User: Which surface does this minibinder cover? Its target is an RNA-binding S4 domain-containing protein from Alphaproteobacteria.

Target sequence: MSASKDVRVDKWLWYARFFKSRSLATQFCQAGKLRIDGTIVKKAHHSVRPGEVLTFARGHQVRVIKVLALGTRRGPAPEAQSLYEDMSPPAPPRKGKPGAAAKPMAREPGSGRPTKRERRQLDKLIGE

Starting binder: GPEEAERRRRVRRTVRRQVREFRRAVGPKRPPAWVRRTAADITDVLFDALLKGEEDEEEEEEEEQ

Modelled complex:
């Protein structure tokens, strides 16, 4: 039996120490919260390749991570950091008390997506 | 209502800031089409995260193991 050269994205995120456990990484991917090069990852077993760029949010901070290597284990932090190039913007400043319970969720369907007007305004910002 | 509109305005402001900072850091070094695609990804993941959940960030604040 030959060894696999592919690494699942959930395992890779765990190797790179973005999640404390493999299970948390799997759940994150299954929730559809991860994009790779413009495409929503739909399955946690999606294979990653060097050169791909992962985009995802944790809280108020977005991570933009370029895969440099697949890794073979979840090693110490310096080894994990060698697996990727961090292209994330700086975390926004935090104001007020983090974690304070606000309204649990909006009642509107689809409220988690930008409106067409909001996307237009952001496209201007991204801009030419 | 007014509370929902205020929350959505706050989210728009956060997303615009993150996209601007991303472009500033990588825009001169990367192809324009790649920057646009990645900024669109940033927009989508942040809107989803900020409008659906506000508590998940605590797990990321623990020290690396």
């Amino acid at each position: 039996m030959s060894a696999s050269k592919d690494v699942r994205v959930d395992k890779w995120l765990w190797y790179a120490r973005f999640f404390k456990s493999r299970s948390l990484a799997t759940q994150f991917c299954q929730a559809g919260k991860l994009r790779i090069d413009g495409t929503i990852v739909k399955k946690a077993h999606h294979s990653v390749r060097p050169g791909e760029v992962l985009t995802f949010a944790r809280g108020h901070q977005v991570r933009v991570i370029k895969v440099l290597a697949l890794g073979t284990r979840r090693g110490p932090a310096p080894e994990a950091q060698s697996l990727y190039e961090d292209m994330s913007p700086p975390a926004p400043p935090r104001k007020g008390k983090p974690g304070a319970a606000a309204k649990p969720m909006a009642r509107e369907p689809g409220s988690g997506r930008p409106t067409k007007r909001e996307r237009r305004q952001l496209d201007k910002l991204i801009g030419e | 209502g007014p509370e929902e509109a205020e929350r959505r305005r706050r989210v728009r402001r956060t997303v615009r800031r993150q996209v601007r900072e991303f472009r500033r850091a990588v825009g001169p070094k990367r192809p324009p089409a790649w920057v646009r695609r990645t900024a669109a990804d940033i927009t989508d993941v942040l809107f989803d995260a900020l409008l659906k959940g506000e508590e998940d960030e605590e797990e990321e604040e623990e020290e690396e193991q």

Reply: Its first two helices cover the target's strands around T55, V62 and V64, the helix carrying E118, L122 and I126, and nearby loops. Its acidic third helix reaches target K33 and R58. Every gain, loss or lack of change described here is a computed estimate, not a measurement. Each variant is built on and compared with the reference, the best design so far, and its swaps carry forward only if it becomes the new reference.

User: What happens with R20K and I42R in the binder?

Reply: The pair is predicted to be very harmful. Binder I42, in helix 2, rests against target V62 and V64, while R20 only grazes target L125. The variant has no reliable placement, so its contacts are unknown. Putting a charge against two valines is the likelier problem, though neither swap is isolated.

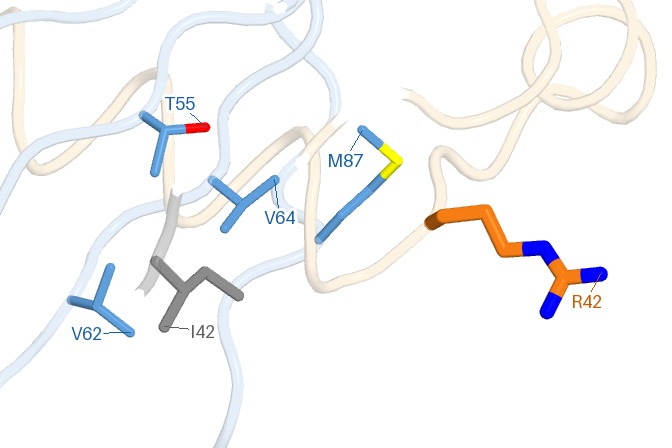
I42R overlaid on the earlier pose, with the old side chain gray, the new one orange, and target T55, V62, V64 and M87 blue. Only one of the repeated predictions is pictured each time, with dashes for its possible hydrogen bonds; a bond that most other predictions lack is treated as absent in the text.

User: What about L50R with E62T?

Reply: These are predicted to be harmless, but bring no gain. Binder position 50 trades side-chain contact with target H60 for a hydrogen bond to its backbone, possibly an even exchange. Position 62 loses only a faint contact with target K20.

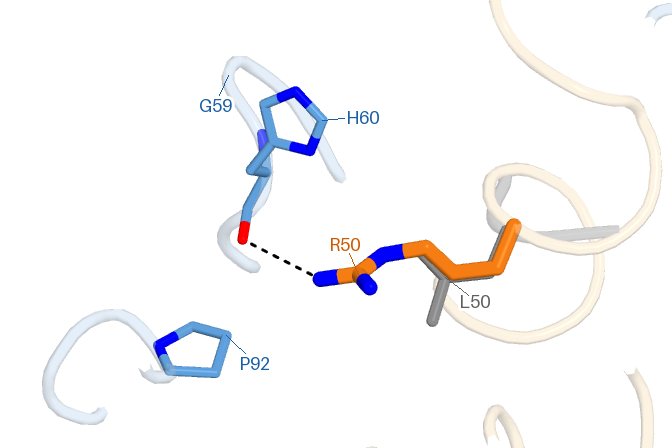
L50R beside target G59, H60 and P92.

User: And F22L, R37S and V45I?

Reply: The modelled interaction gets much weaker. Binder F22, in helix 1, lies against target V64 and P89, whereas leucine only skims M87 and P89. Binder S37 gives up target D37 and G38. I45 keeps valine's partners, but nearby binder D41 and D44 lose contacts, so the damage may be shared.

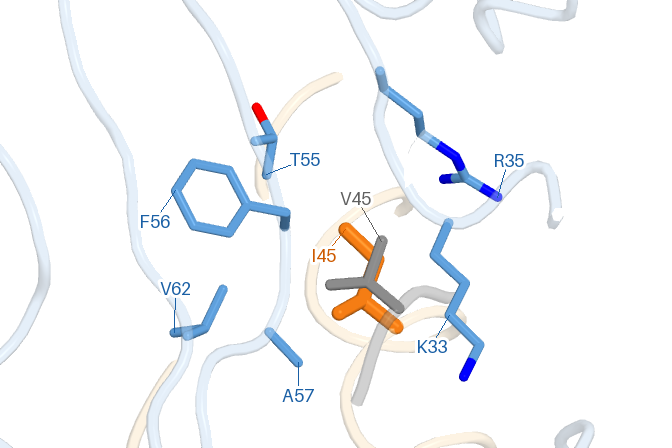
V45I among target R35, T55, F56 and A57.

User: How do A40R and E55A fare?

Reply: They are expected to help, and this variant becomes the reference. Where alanine hardly reached the target's helix, binder R40 forms a salt bridge with target D123 and lies along R119, despite their like charges. Binder A55 meets target G59, where glutamate had no steady partner, and binder Q18 gains hydrogen bonds to the target backbone. Either swap could be responsible.

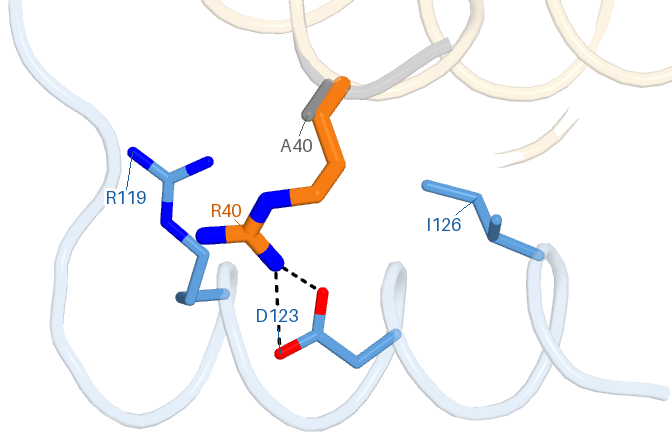
A40R with target R119, D123 and I126.

User: What do F22G and A39V do?

Reply: Predicted affinity is far lower, with no dependable binding arrangement. Glycine removes the ring that covered target V64 and P89 and tends to loosen helices. Valine adds branching where binder A39 sat against target I126, which may crowd it.

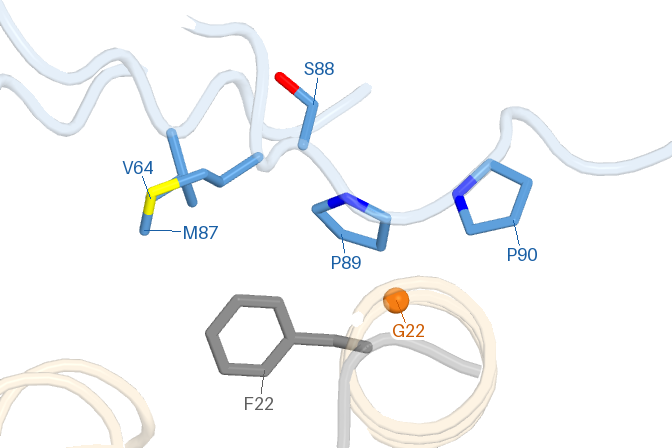
F22G near target V64, M87 and P89.

User: What about E58N, E61L and E62I?

Reply: The modelled interaction gets stronger, making this the reference. Binder E62 scarcely reached target R58, but I62 nestles against F19, F28, F56 and R58, with a backbone hydrogen bond to R58. Binder N58 hydrogen-bonds to target K33 instead of G59, and L61 makes only glancing contacts. Covering the aromatic patch with a nonpolar side chain plausibly contributes, although the swaps arrive together.

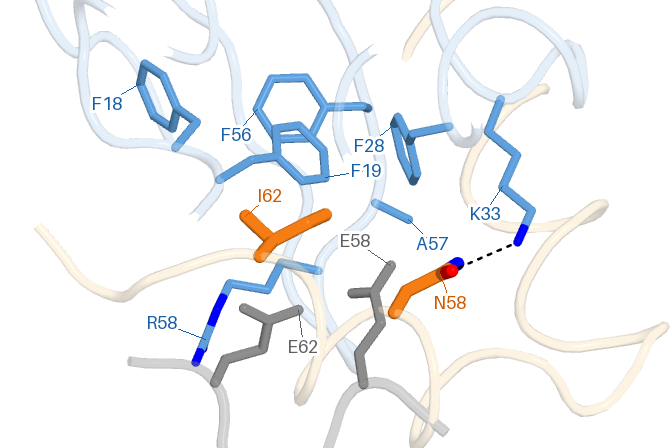
E58N and E62I with target F19, F28, K33, F56 and R58.

User: And R17Y with K52R?

Reply: Predicted affinity is about the same. Binder Y17 keeps arginine's contact with target P93 and adds P92, while R52 only brushes the target around G112. Binder E59 loses its salt bridge to target R94, perhaps offsetting any benefit.

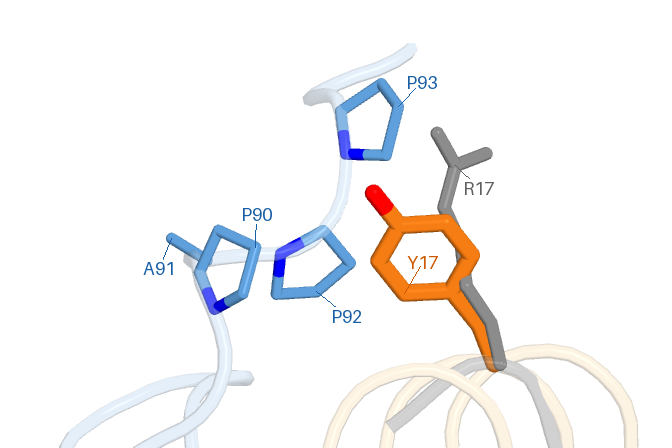
R17Y alongside target P92 and P93.

User: What comes of F22P, R30L and D41N?

Reply: They are expected to hurt badly, and the binder can no longer be placed with confidence. Proline removes the aromatic ring and probably distorts helix 1. The other swaps remove the charges that paired binder R30 with target E85 and binder D41 with target R35. Any of these could matter.

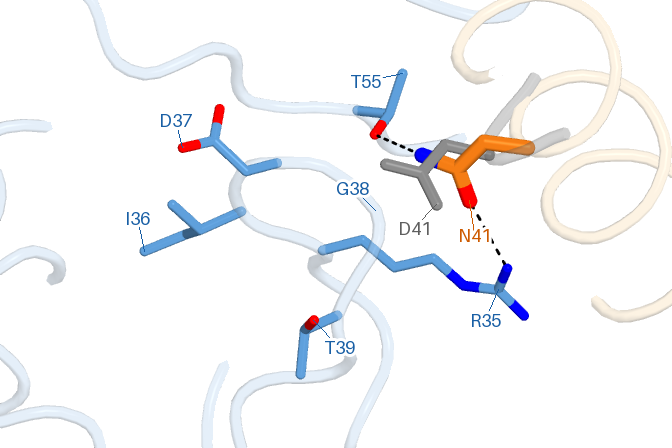
D41N near target R35, G38 and T55.

User: How about R23E and F47A?

Reply: Together they are predicted to be harmless, without improving on the reference. Binder R23 hydrogen-bonded to the backbone of target L125, I126 and E128, while E23 has no lasting contact. Shrinking binder F47 gives up target P114 and E118. The binder shifts and its L46 meets target H60, but the contacts do not really explain why such losses are tolerated.

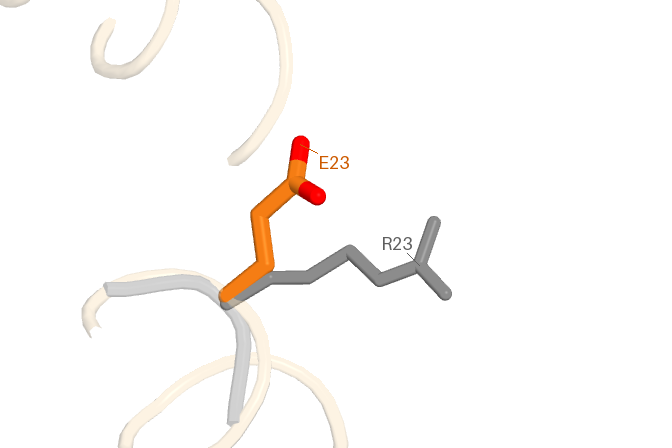
R23E, with the old binder overlaid on the new pose.

User: What about R17K, F47H and N58E?

Reply: The modelled interaction gets weaker. Binder K17 retains little contact with target P93. H47 leaves target E118 but hydrogen-bonds to the G112 backbone, and binder E58 turns a hydrogen bond with target K33 into a salt bridge. Meanwhile, binder V19 and L46 lose target L125 and V62, so lost nonpolar contact may outweigh the polar gains.

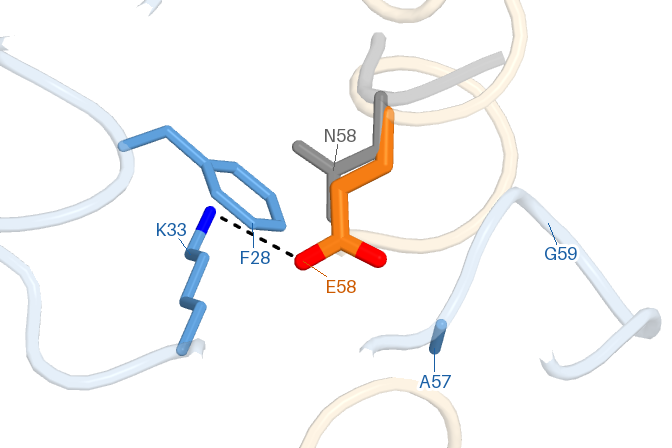
N58E beside target F28 and K33.

User: And F22S, D44T and E54R?

Reply: This set is predicted to be harmful. Binder S22 still reaches target P89 but not V64. T44 lacks aspartate's salt bridges to target R35 and R119, and binder R54 puts a positive charge beside target K33, where glutamate had paired with it. The bridge from binder R40 to target D123 also goes. Both charge matching and nonpolar coverage seem to suffer.

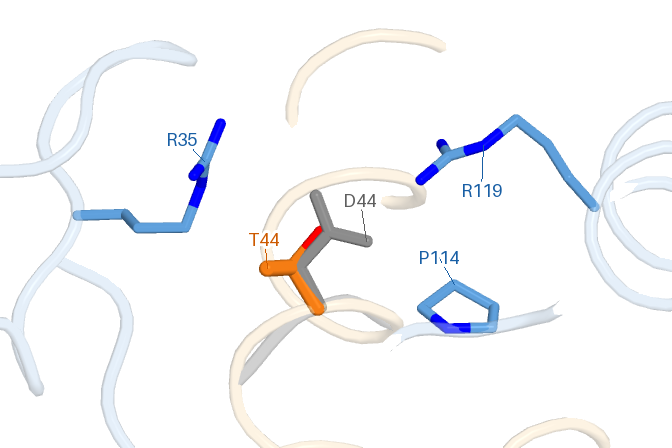
D44T with target R35, P114 and R119.

User: What happens with R17F, D41Y and A55Y?

Reply: Predicted affinity is much lower. Binder F17 and Y55 add contacts with target P92 and H60, respectively. However, Y41 lies against target D37 and G38, abandoning aspartate's contact with T55 and its salt bridge to R35. Binder R37 and D44 lose contacts too, which suggests that the bulky, neutral ring disrupts this polar cluster.

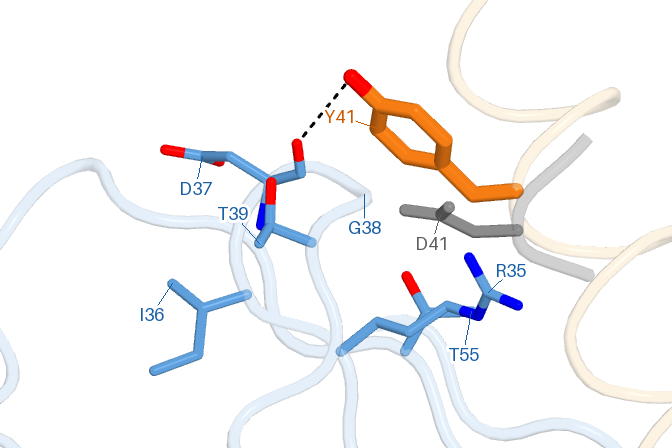
D41Y among target R35, D37, G38 and T55.

User: How do E21R and L46F compare?

Reply: They are expected to hurt. Binder R21 reaches target P92, where glutamate only skirted neighbouring prolines. F46 meets target H60 in place of leucine's partner V62, and binder Q18 loses its hydrogen bond to the V62 backbone. The ring may fit poorly beside that strand.

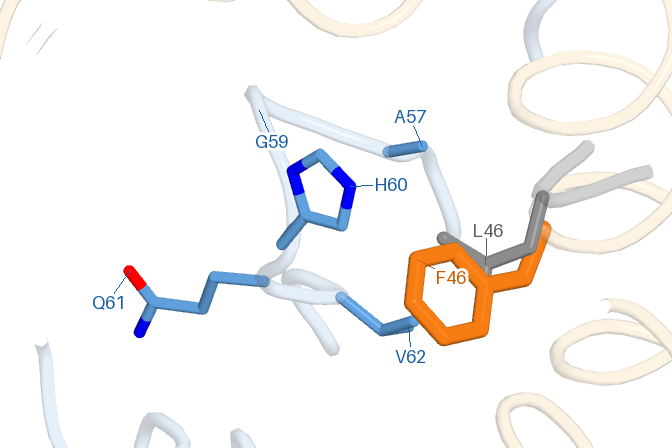
L46F near target H60 and V62.

User: What about Q18V, E54Q and I62W?

Reply: Predicted affinity is lower. Valine cannot make the side-chain hydrogen bonds that binder Q18 offered the backbone of target V62 and P90. Binder Q54 reduces the salt bridge with target K33 to a hydrogen bond. W62 still covers the aromatic patch and adds target A57, but loses the backbone hydrogen bond to R58. Extra bulk apparently does not repay the polar losses.

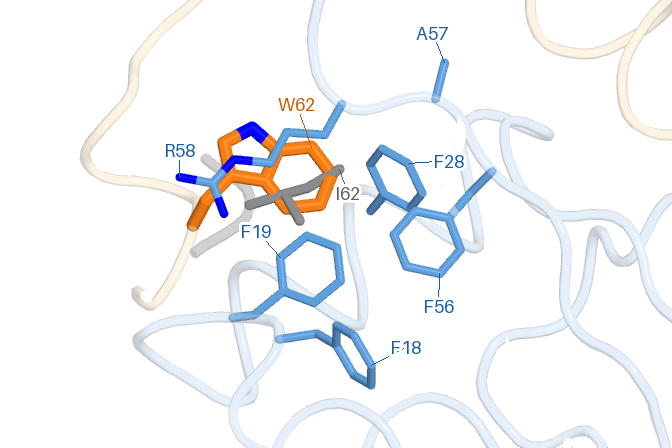
I62W with target F19, F28, F56, A57 and R58.

User: And F22Q, L50H and L61K?

Reply: The combination is predicted to be very harmful, leaving no trustworthy pose. Each swap replaces a nonpolar side chain with a more polar one. Binder L61 had little contact and position 50 tolerated arginine, so suspicion falls on removing F22 from target V64 and P89, though that is an inference.

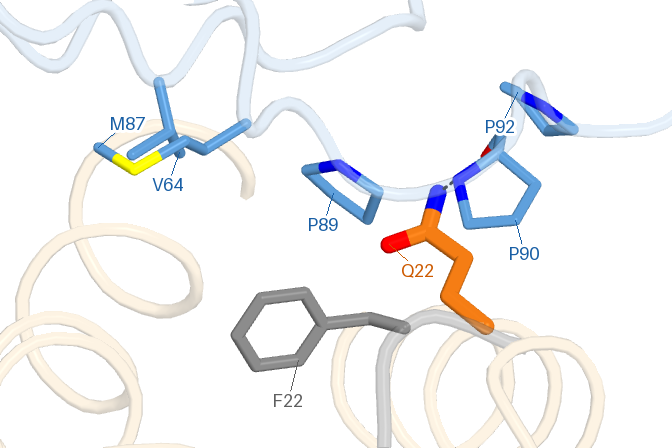
F22Q near target V64, M87 and P89.

User: What do R8T, V45N and A55R do?

Reply: The modelled interaction gets far weaker. Binder T8 loses arginine's salt bridge to target E118 and hydrogen bond to the R113 backbone, and binder R55 leaves target G59. N45 keeps target F56, loses T55 and hydrogen-bonds to R35, whose salt bridge with binder D41 disappears. Asparagine may compete for that arginine.

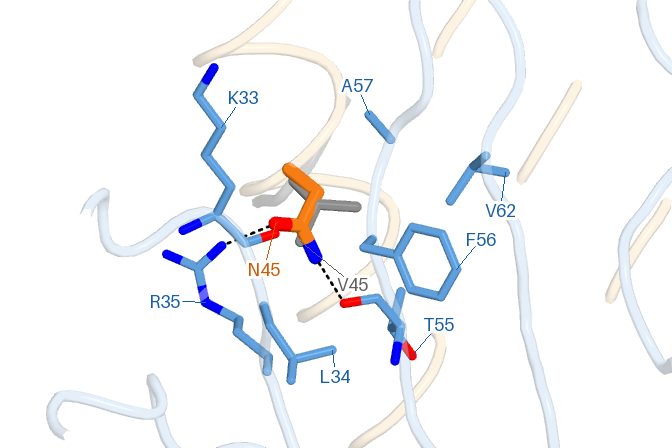
V45N among target R35, T55 and F56.

User: How about R40A with I62E?

Reply: Restoring these starting residues is expected to hurt. Binder A40 cannot bridge to target D123. E62 gains a salt bridge with target R58 but leaves F19, F28 and F56. This supports the value of at least one of binder R40 and I62, without separating them.

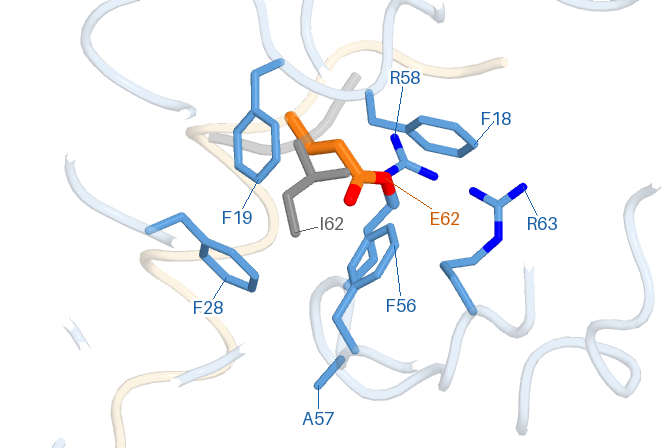
I62E with target F19, F28, F56 and R58.

User: Which design comes out best overall?

Reply: The reference carrying A40R, E55A, E58N, E61L and E62I. Its modelled interaction is far stronger than the starting design's, and its interface is predicted with confidence.

Final binder: GPEEAERRRRVRRTVRRQVREFRRAVGPKRPPAWVRRTARDITDVLFDALLKGEADENEELIEEQ

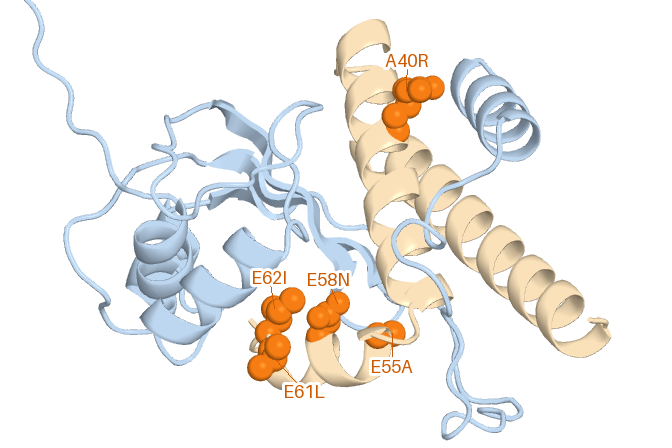
The final complex, with the target pale blue, the binder pale orange and the changed side chains as orange spheres.

User: So what does this target want from a binder?

Reply: The predictions favor a nonpolar centre on the target's strands: an aromatic ring at binder position 22 and aliphatic side chains at 42, 45 and 46. Every variant replacing F22 fares worse, though the one with serine suffers less than the one with leucine, so the accompanying swaps probably matter too. Isoleucine at 62 appears to extend this coverage to target F19, F28 and F56.

Around that centre, they favor matched polar groups: acids at binder 41 and 44 for target R35, an acid at 54 for target K33, arginines at 8 and 40 for target E118 and D123, and glutamine at 18 for the target backbone. Binder positions 17, 23, 47, 50 and 52 tolerate at least some change.

Because the swaps come in groups, these preferences remain inferences. The predictions argue against charged or polar residues in the nonpolar centre, glycine or proline at 22, and large rings at 41 or 46. They also caution against adding a new contact at the cost of established ones.